# Substitutions at the interface of a nanobody and a BrnT family toxin

The target was a BrnT family toxin, with the sequence: MEITFDPAKDAKNIRERGLSFTRVAEIDFNTALVLEDKRKEHGETRYVALCYLDARLHVLCFTETERGIRVISLRKANAWEARRHGKSQTID

The starting binder was a nanobody, numbered here sequentially along its chain: EVQLVESGGGLVQPGGSLRLSCAASGFTFDESLMSWVRQAPGKGLEWVATILASGRIKYYVDSVKGRFTISRDNAKKSLYLQMNSLRAEDTAVYYCARGGGIGGNPDNADYFDHRGQGTLVTVSS

A model of the two together, with the target as the first chain:
């Protein structure tokens, strides 16, 4: 599965969150909760995944490409998101 | 009007195989995340598998991994579940559903907003 992203958005996410989009390659999507992102209408379908990195729950927004996915955003989940979906998280 | 019609259920021996089909209409199938959910007799709904719109990315509940394969044909607006190495605990009514949260509650409309009438799979000696 190929993982692509906008390098400028990745650089911003590293600066602001310490979190590279390259970390998406570490996600086991078989353990992720994946939902359609119905908040916006686009010419493409977007997905939101609740997934673990380093035993810490994260929120990944992505879309499908011909060879894999394109990462739109990646951040740590907040406590409300963890509770809403019945997920535990490790607090740092 | 959204319609999902399942077929292919039946009686099968343990270790056997079945292929379920779901015919979809009334929505843009090739933009929709699709799932199979099931309900064993006297039990609640259980999520089984989810497939993203392109058909390339697939997810399974742990109890069916390596035995079941979800697939789709977007040109035919059809969803499939190939079930191999069937066990007695796989006995259930299987539903085709629009939407999908892996491990999400199938009764939660945030995860699944439509499902068909179901097709019965019975695994018995």
């Amino acid at each position: 599965m190929e993982i692509t992203f906008d390098p400028a958005k990745d650089a911003k996410n590293i600066r602001e969150r310490g979190l590279s989009f390259t970390r998406v390659a570490e996600i086991d999507f078989n353990t992720a909760l994946v939902l359609e992102d119905k908040r916006k209408e686009h010419g493409e379908t977007r997905y939101v995944a609740l997934c673990y990195l380093d035993a810490r729950l994260h929120v990944l927004c992505f879309t499908e490409t011909e060879r894999g996915i394109r990462v739109i955003s990646l951040r740590k989940a907040n406590a409300w998101e963890a509770r809403r979906h019945g997920k535990s998280q490790t607090i740092d | 009007e959204v319609q999902l019609v399942e077929s292919g259920g039946g009686l099968v021996q343990p270790g056997g195989s079945l292929r379920l089909s779901c015919a979809a209409s009334g929505f843009t199938f090739d933009e929709s995340l699709m799932s199979w959910v099931r309900q064993a007799p006297g039990k609640g709904l259980e999520w089984v598998a989810t497939i993203l719109a392109s058909g390339r990315i697939k997810y399974y509940v742990d109890s069916v991994k390596g035995r079941f394969t979800i697939s789709r044909d977007n040109a035919k607006k059809s969803l499939y579940l190939q079930m191999n190495s069937l066990r007695a605990e796989d006995t259930a009514v299987y539903y085709c559903a629009r939407g999908g949260g892996i491990g999400g509650n199938p009764d939660n409309a945030d995860y699944f907003d439509h499902r068909g009438q179901g097709t019965l799979v019975t695994v018995s000696s």

All structures and effects on binding described below were predicted by computation, and none was measured.

## The CDR2 loop and its neighbours

When Ser54Phe and Ile57Met were put into the binder's CDR2, predicted affinity for the target held. Phe54 gave up the serine's side-chain hydrogen bond to target Glu64 but kept the backbone bond and lay against Glu64 and Thr65. Met57 extended the isoleucine's contacts with target Met1 and Glu64 to Phe62 and Ile69, and added a backbone bond to Glu64. Gains and losses may have cancelled, and the starting design was retained.

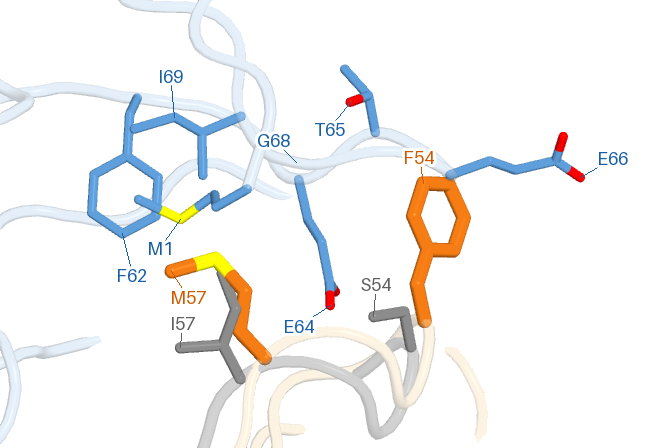
Ser54Phe and Ile57Met near target Met1, Phe62, Glu64 and Thr65, with old side chains in gray, new ones in orange and target residues in blue. Here and below, any dashes link polar atoms that lie close in one sampled model; the description keeps to bonds found in a majority of the models.

In the next variant, Ala53Asp and Tyr59His sharply lowered predicted binding. The backbone of Ala53 had hydrogen-bonded to target Tyr47, and Tyr59 had rested on target Phe29 and Val34. The variant could not be placed reliably, so its contacts were unknown. A carboxylate near target Glu36 and Glu64 may have been repelled, and histidine may have covered the hydrophobic patch less well.

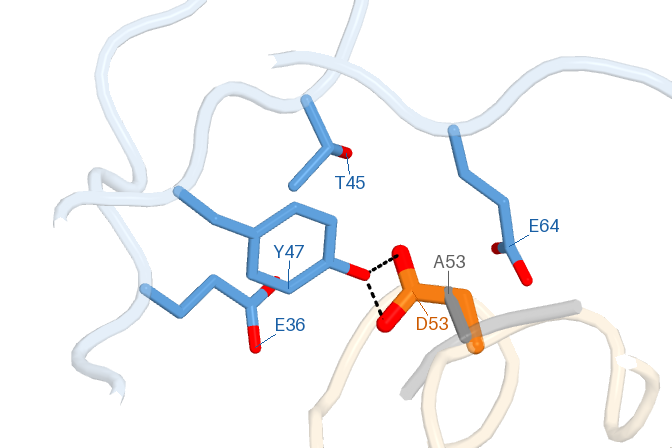
Ala53Asp with target Glu36, Thr45, Tyr47 and Glu64.

## The CDR1 and CDR3 contacts

With Leu33Asn and Asp110Gln in place, the binder was predicted to fall far short of the starting design, and no dependable complex emerged. In CDR1, Leu33 had packed against target Glu36 and Tyr47, a role poorly suited to a polar amide. In CDR3, Asp110 had formed a salt bridge with target Arg84, which neutral glutamine could not preserve. The two effects could not be separated.

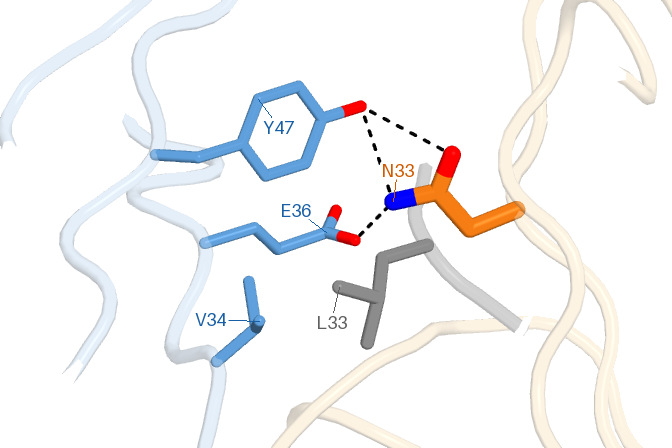
Leu33Asn with target Val34, Glu36 and Tyr47.

The complex with the binder bearing Gly101Ser and Gly104Ala was predicted to be about as tight as the starting one. Both CDR3 glycines had only grazed the target. Ser101 now lay against target Leu33 and hydrogen-bonded to the backbone of Val34, while Ala104 remained peripheral. The added contacts brought no evident benefit, and neither substitution was kept.

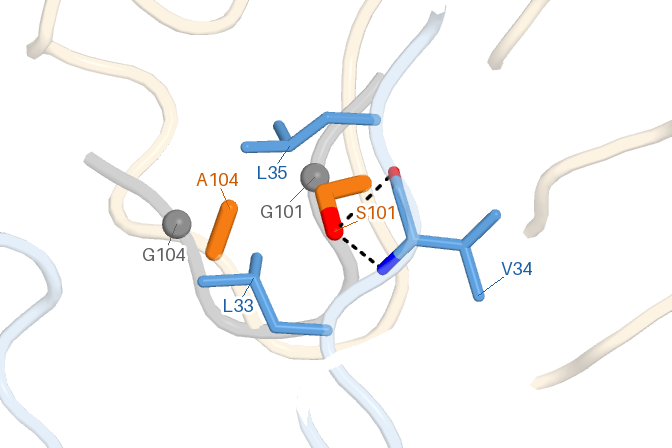
Gly101Ser and Gly104Ala beside target Leu33, Val34 and Leu35.

## Around target Glu64 and Val34

Ser54Leu and Arg56Ser gave what was predicted to be a far better binder, and it became the best design so far. Leu54 exchanged the serine's side-chain hydrogen bond for packing against target Glu64 and Thr65. Arg56 had bonded to the backbone of target Thr65 and Glu66; the smaller Ser56 kept the Thr65 bond and engaged Glu64 through both backbone and side chain. Binder Gly55 and Ile57 also gained backbone bonds to Glu64. The pair seemed to seat the loop more closely around this glutamate, although neither could be credited alone.

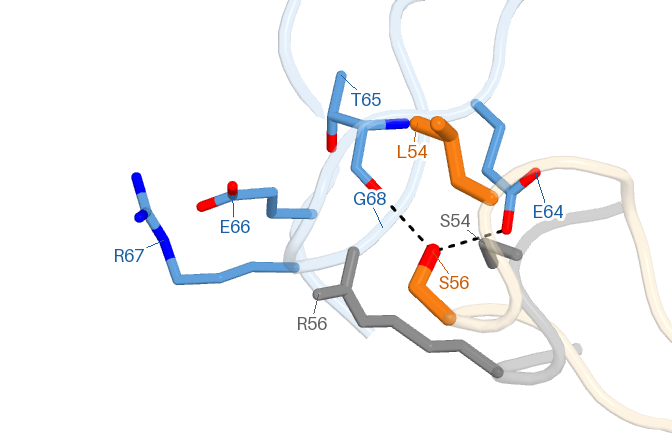
Ser54Leu and Arg56Ser against the target segment from Glu64 to Gly68.

For this new binder, Leu52Asn and Ile102Gln severely hindered predicted binding and left its position on the target unresolved. Leu52 had sat against target Tyr47, Phe62 and Glu64, and Ile102 in CDR3 against target Val34. Both hydrocarbon side chains became amides, which are costly to bury without hydrogen-bonding partners, so either might have been responsible.

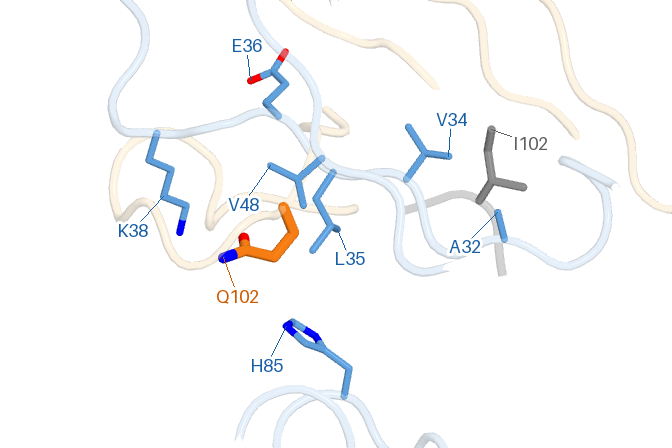
Ile102Gln, with the variant laid onto the earlier design's pose, near target Ala32, Val34 and Leu35.

When Leu52Phe and Ser56Arg were introduced, computed affinity fell below that of the best design so far. Phe52 retained the leucine's partners and also reached target Val34. The restored Arg56 bonded to the backbone of target Glu66, but lost the serine's side-chain bonds to Glu64 and the Thr65 backbone. That loss, crowding by the larger ring, or both could have accounted for the decline.

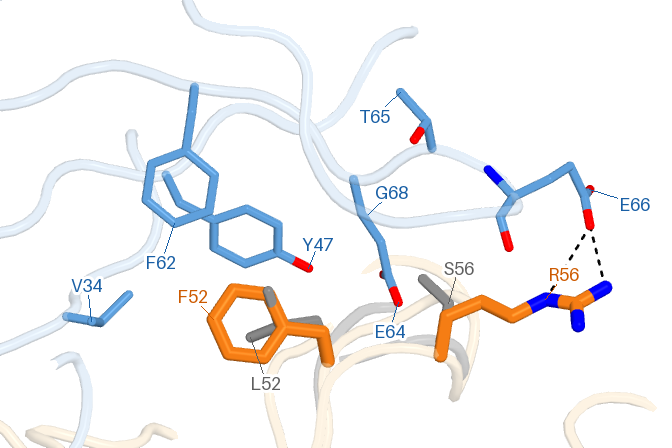
Leu52Phe and Ser56Arg with target Val34, Tyr47, Phe62, Glu64 and Glu66.

Leu54Asp together with Tyr59Phe greatly lowered predicted binding, and the model settled on no trustworthy arrangement. Leu54 had packed against target Glu64 and Thr65, where an aspartate would bring negative charge close to both Glu64 and Glu66. Repulsion there seemed a likelier cause than the loss of a hydroxyl from binder Tyr59, which had rested on target Phe29.

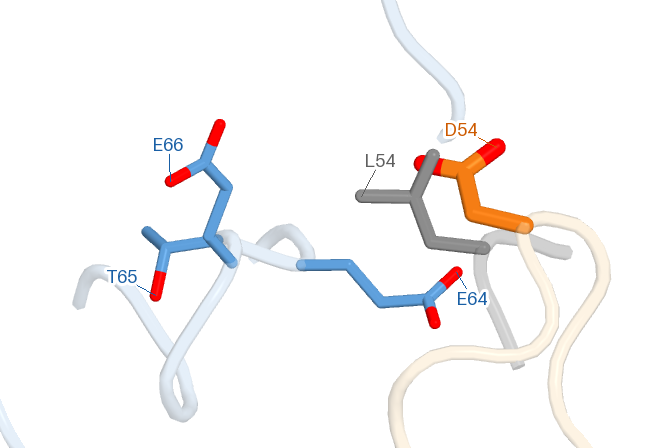
Leu54Asp with target Glu64, Thr65 and Glu66.

With Ala53Gly and Tyr59Phe in place, the binder was predicted to match the best design so far, which was retained. Gly53 preserved the backbone bonds to target Tyr47 and Glu64, and Phe59 still met target Phe29, although binder Glu31 lost its backbone bond to target Thr45. The methyl and hydroxyl groups thus appeared dispensable, which cast further suspicion on Asp54 in the preceding variant.

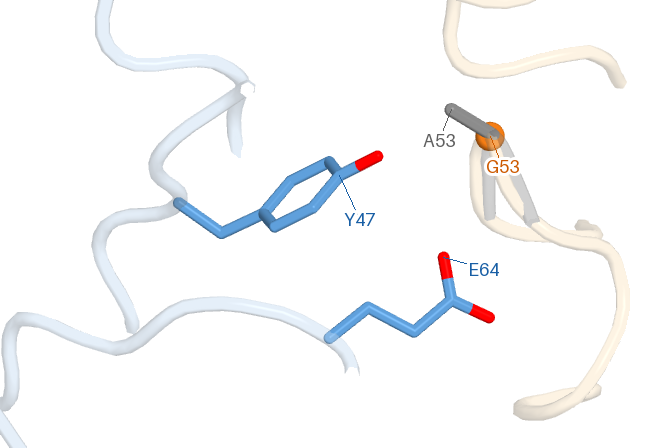
Ala53Gly beside target Tyr47 and Glu64.

The complex formed by the binder bearing Gly100Val and Ile102Val was expected to be about as tight as that of the best design so far. Gly100 had brushed target Val34, whereas Val100 found no lasting partner. Val102 traded the isoleucine's packing against target Val34 for a bond between their backbones and contact with Asn30. The exchange was apparently even, and it was not carried forward.

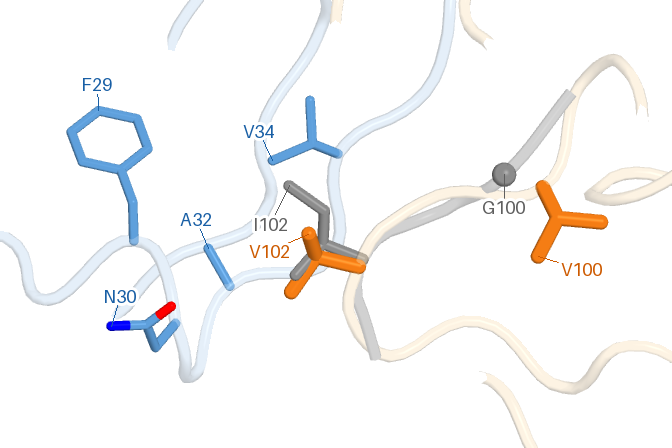
Gly100Val and Ile102Val near target Phe29, Asn30, Ala32 and Val34.

Leu52Phe and Leu54Ser yielded a much poorer predicted binder, for which no credible bound structure was obtained. Serine offered little to replace the leucine's packing against target Glu64 and Thr65, while phenylalanine added bulk beside target Tyr47 and Phe62. Binder Ser56 was still present, but evidently could not hold the loop in place against these combined changes.

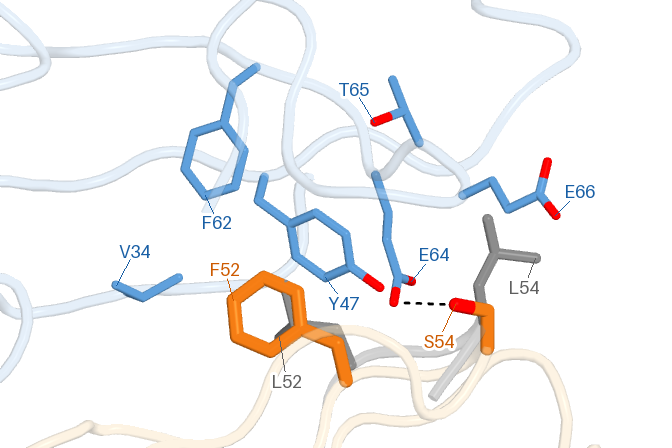
Leu52Phe and Leu54Ser with target Tyr47, Phe62, Glu64 and Thr65.

For the same parent binder, Leu52Phe and Gly55Lys strongly hindered modelled binding. Phe52 again added contact with target Val34, and Lys55 kept the glycine's backbone bond to target Glu64 without forming a salt bridge. Nearby, however, binder Ala53 and Ile57 lost their backbone bonds to target Tyr47 and Glu64, respectively. Added bulk, or the loss of glycine's conformational freedom, may have distorted the loop.

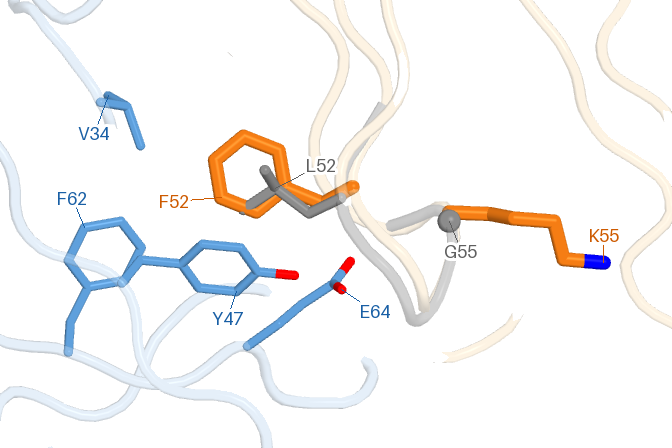
Leu52Phe and Gly55Lys with target Val34, Tyr47, Phe62 and Glu64.

## Across the three binding loops

When Leu33Val and Ser56Lys were put into the binder, predicted affinity fell. The shorter Val33 scarcely reached target Glu36 and Tyr47, losing the leucine's packing and its backbone bond to Glu36. Lys56 formed a salt bridge with target Glu66 but surrendered the serine's side-chain bonds to Glu64 and the Thr65 backbone. The new charge pair apparently did not repay these losses.

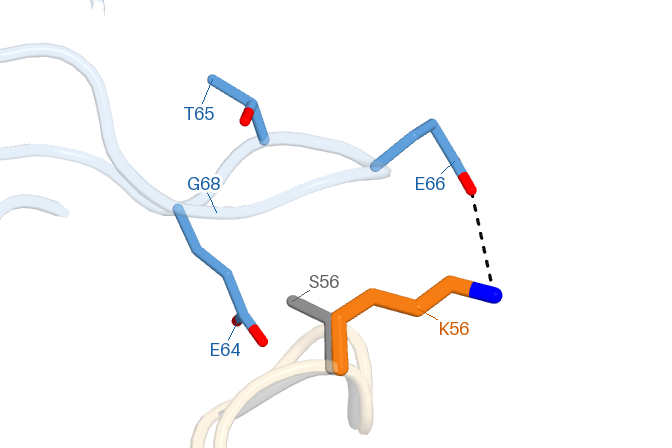
Ser56Lys with target Glu64, Thr65, Glu66 and Gly68.

In CDR3, Ile102Gln and Asp110Lys raised predicted binding, and this variant became the best design so far. Where isoleucine had leaned on target Val34, Gln102 lay against Ala32 and hydrogen-bonded to Lys87 and the backbone of Thr31. Lys110 replaced the salt bridge to target Arg84 with a bond to that residue's backbone. Packing also shifted elsewhere: binder Leu33, Ser56 and Tyr59 gained it with target Val34, Glu64 and Asn30, respectively, while Ile57 lost it with Glu64.

The new polar contacts may have outweighed the salt bridge, though neither substitution was tested alone. Because Gln102 was accommodated here, Asn52 became the likelier cause of the decline when those two had been paired.

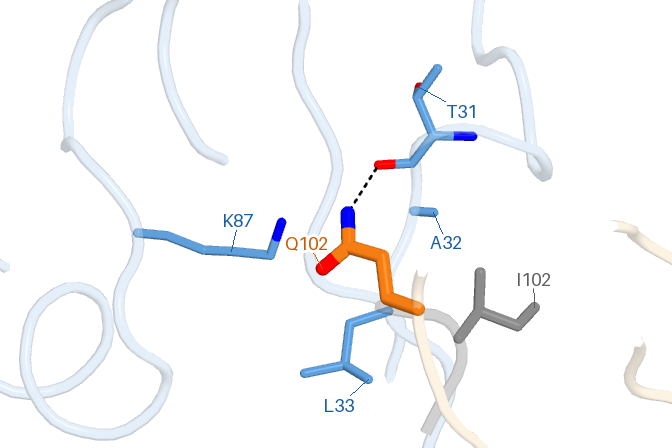
Ile102Gln, with the old binder laid onto the new pose, near target Thr31, Ala32, Leu33 and Lys87.

## The CDR2 face from target Tyr47 to Ile69

With Ser56Thr and Ile57Trp in place, the binder was predicted to underperform the best design so far. Thr56 kept the serine's hydrogen bonds, but its packing moved from target Glu64 to Glu66. Trp57 still touched target Met1 and Ile69 and exchanged Gly68 for Phe29. Further away, binder Glu31 lost its salt bridge with target Lys40, suggesting that the larger side chains had shifted the binder.

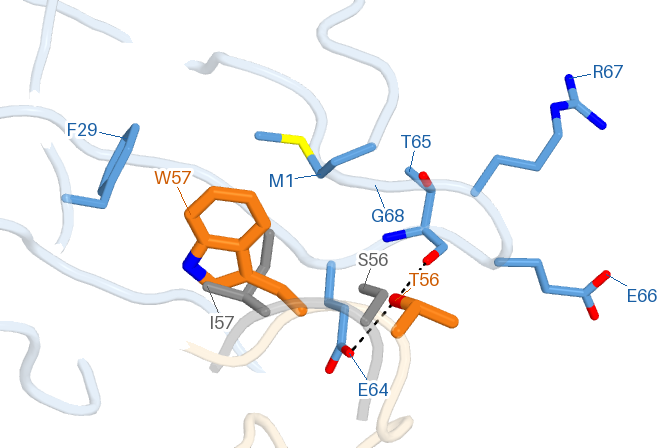
Ser56Thr and Ile57Trp with target Met1, Phe29, Glu64 and Glu66.

The complex with the binder bearing Ala53Val and Leu54His was predicted to be much looser. Val53 lost the alanine's backbone bond to target Tyr47, and binder Leu33 no longer met target Val34. His54 kept the leucine's contacts with target Glu64 and Thr65. The branched valine may have fitted poorly, although a cost from the more polar histidine could not be excluded.

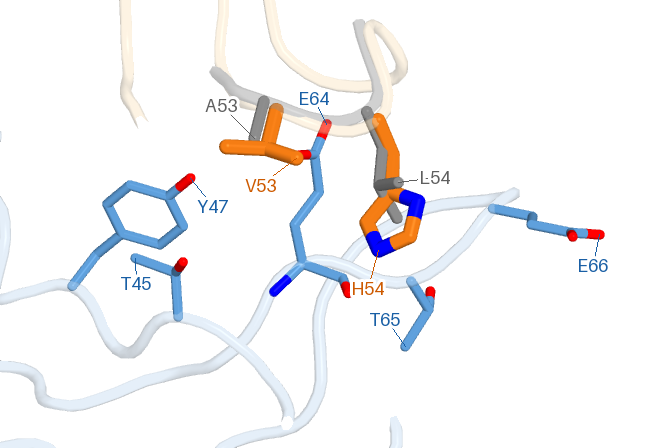
Ala53Val and Leu54His with target Thr45, Tyr47, Glu64 and Thr65.

Leu52His and Leu54Asn made a binder expected to be far poorer than the best design so far. His52 still met target Tyr47, Phe62 and Glu64, whereas Asn54 lost contact with target Thr65. Also lost were the bonds from binder Ile57 to target Glu64 and from Gln102 to target Thr31, along with the salt bridge from Glu31 to target Lys40. Polar replacements for the leucines appeared to unsettle the interface well beyond CDR2.

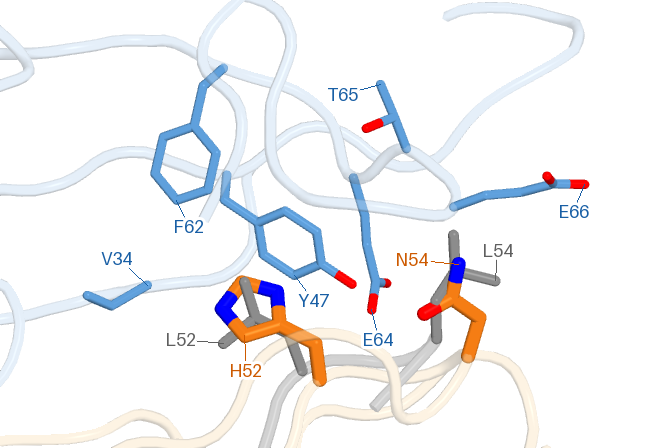
Leu52His and Leu54Asn with target Tyr47, Phe62, Glu64 and Thr65.

## The interface as a whole

The best design overall carried Ser54Leu, Arg56Ser, Ile102Gln and Asp110Lys. Its complex was modelled with confidence, and it was predicted to bind far better than the starting design.

Its sequence was: EVQLVESGGGLVQPGGSLRLSCAASGFTFDESLMSWVRQAPGKGLEWVATILALGSIKYYVDSVKGRFTISRDNAKKSLYLQMNSLRAEDTAVYYCARGGGQGGNPDNAKYFDHRGQGTLVTVSS

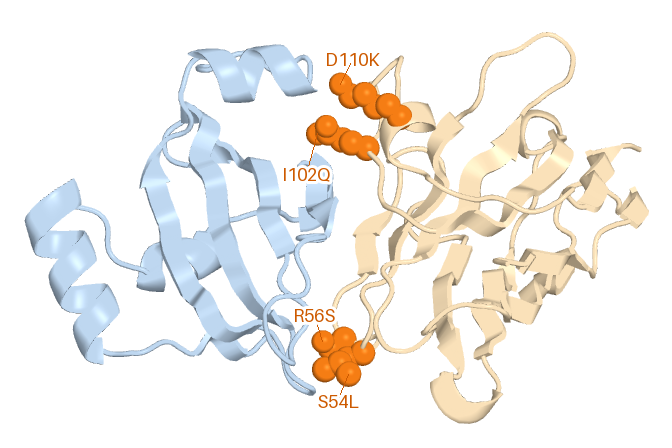
The whole final complex, with the target in pale blue, the binder in pale orange and the side chains that differ from the start as orange spheres.

The predictions favored a binder whose CDR2 backbone, from residue 53 to 57, hydrogen-bonded around target Glu64. This arrangement fared best with leucine at 52 against target Tyr47 and Phe62, alanine or glycine at 53, leucine at 54, glycine at 55, serine at 56 and a moderately sized hydrophobic residue such as isoleucine at 57. On either side, binder Leu33 covered target Val34 to Glu36 and Tyr47, and tyrosine or phenylalanine at 59 met target Phe29. In CDR3, the predictions preferred Gln102 and Lys110 together, both bonding to the target's backbone, beside an unaltered Tyr111 on target Leu33, Leu35 and His85.

Because substitutions always came in pairs, the features to avoid remained inferences. The predictions disfavored variants with aspartate at binder position 53 or 54, near the target's glutamates, or with other polar residues at 54. They likewise disfavored polar or aromatic residues at 52, shorter side chains at 33, and added bulk at 53 or from 55 to 57. Additional contacts alone did not reliably improve predicted binding.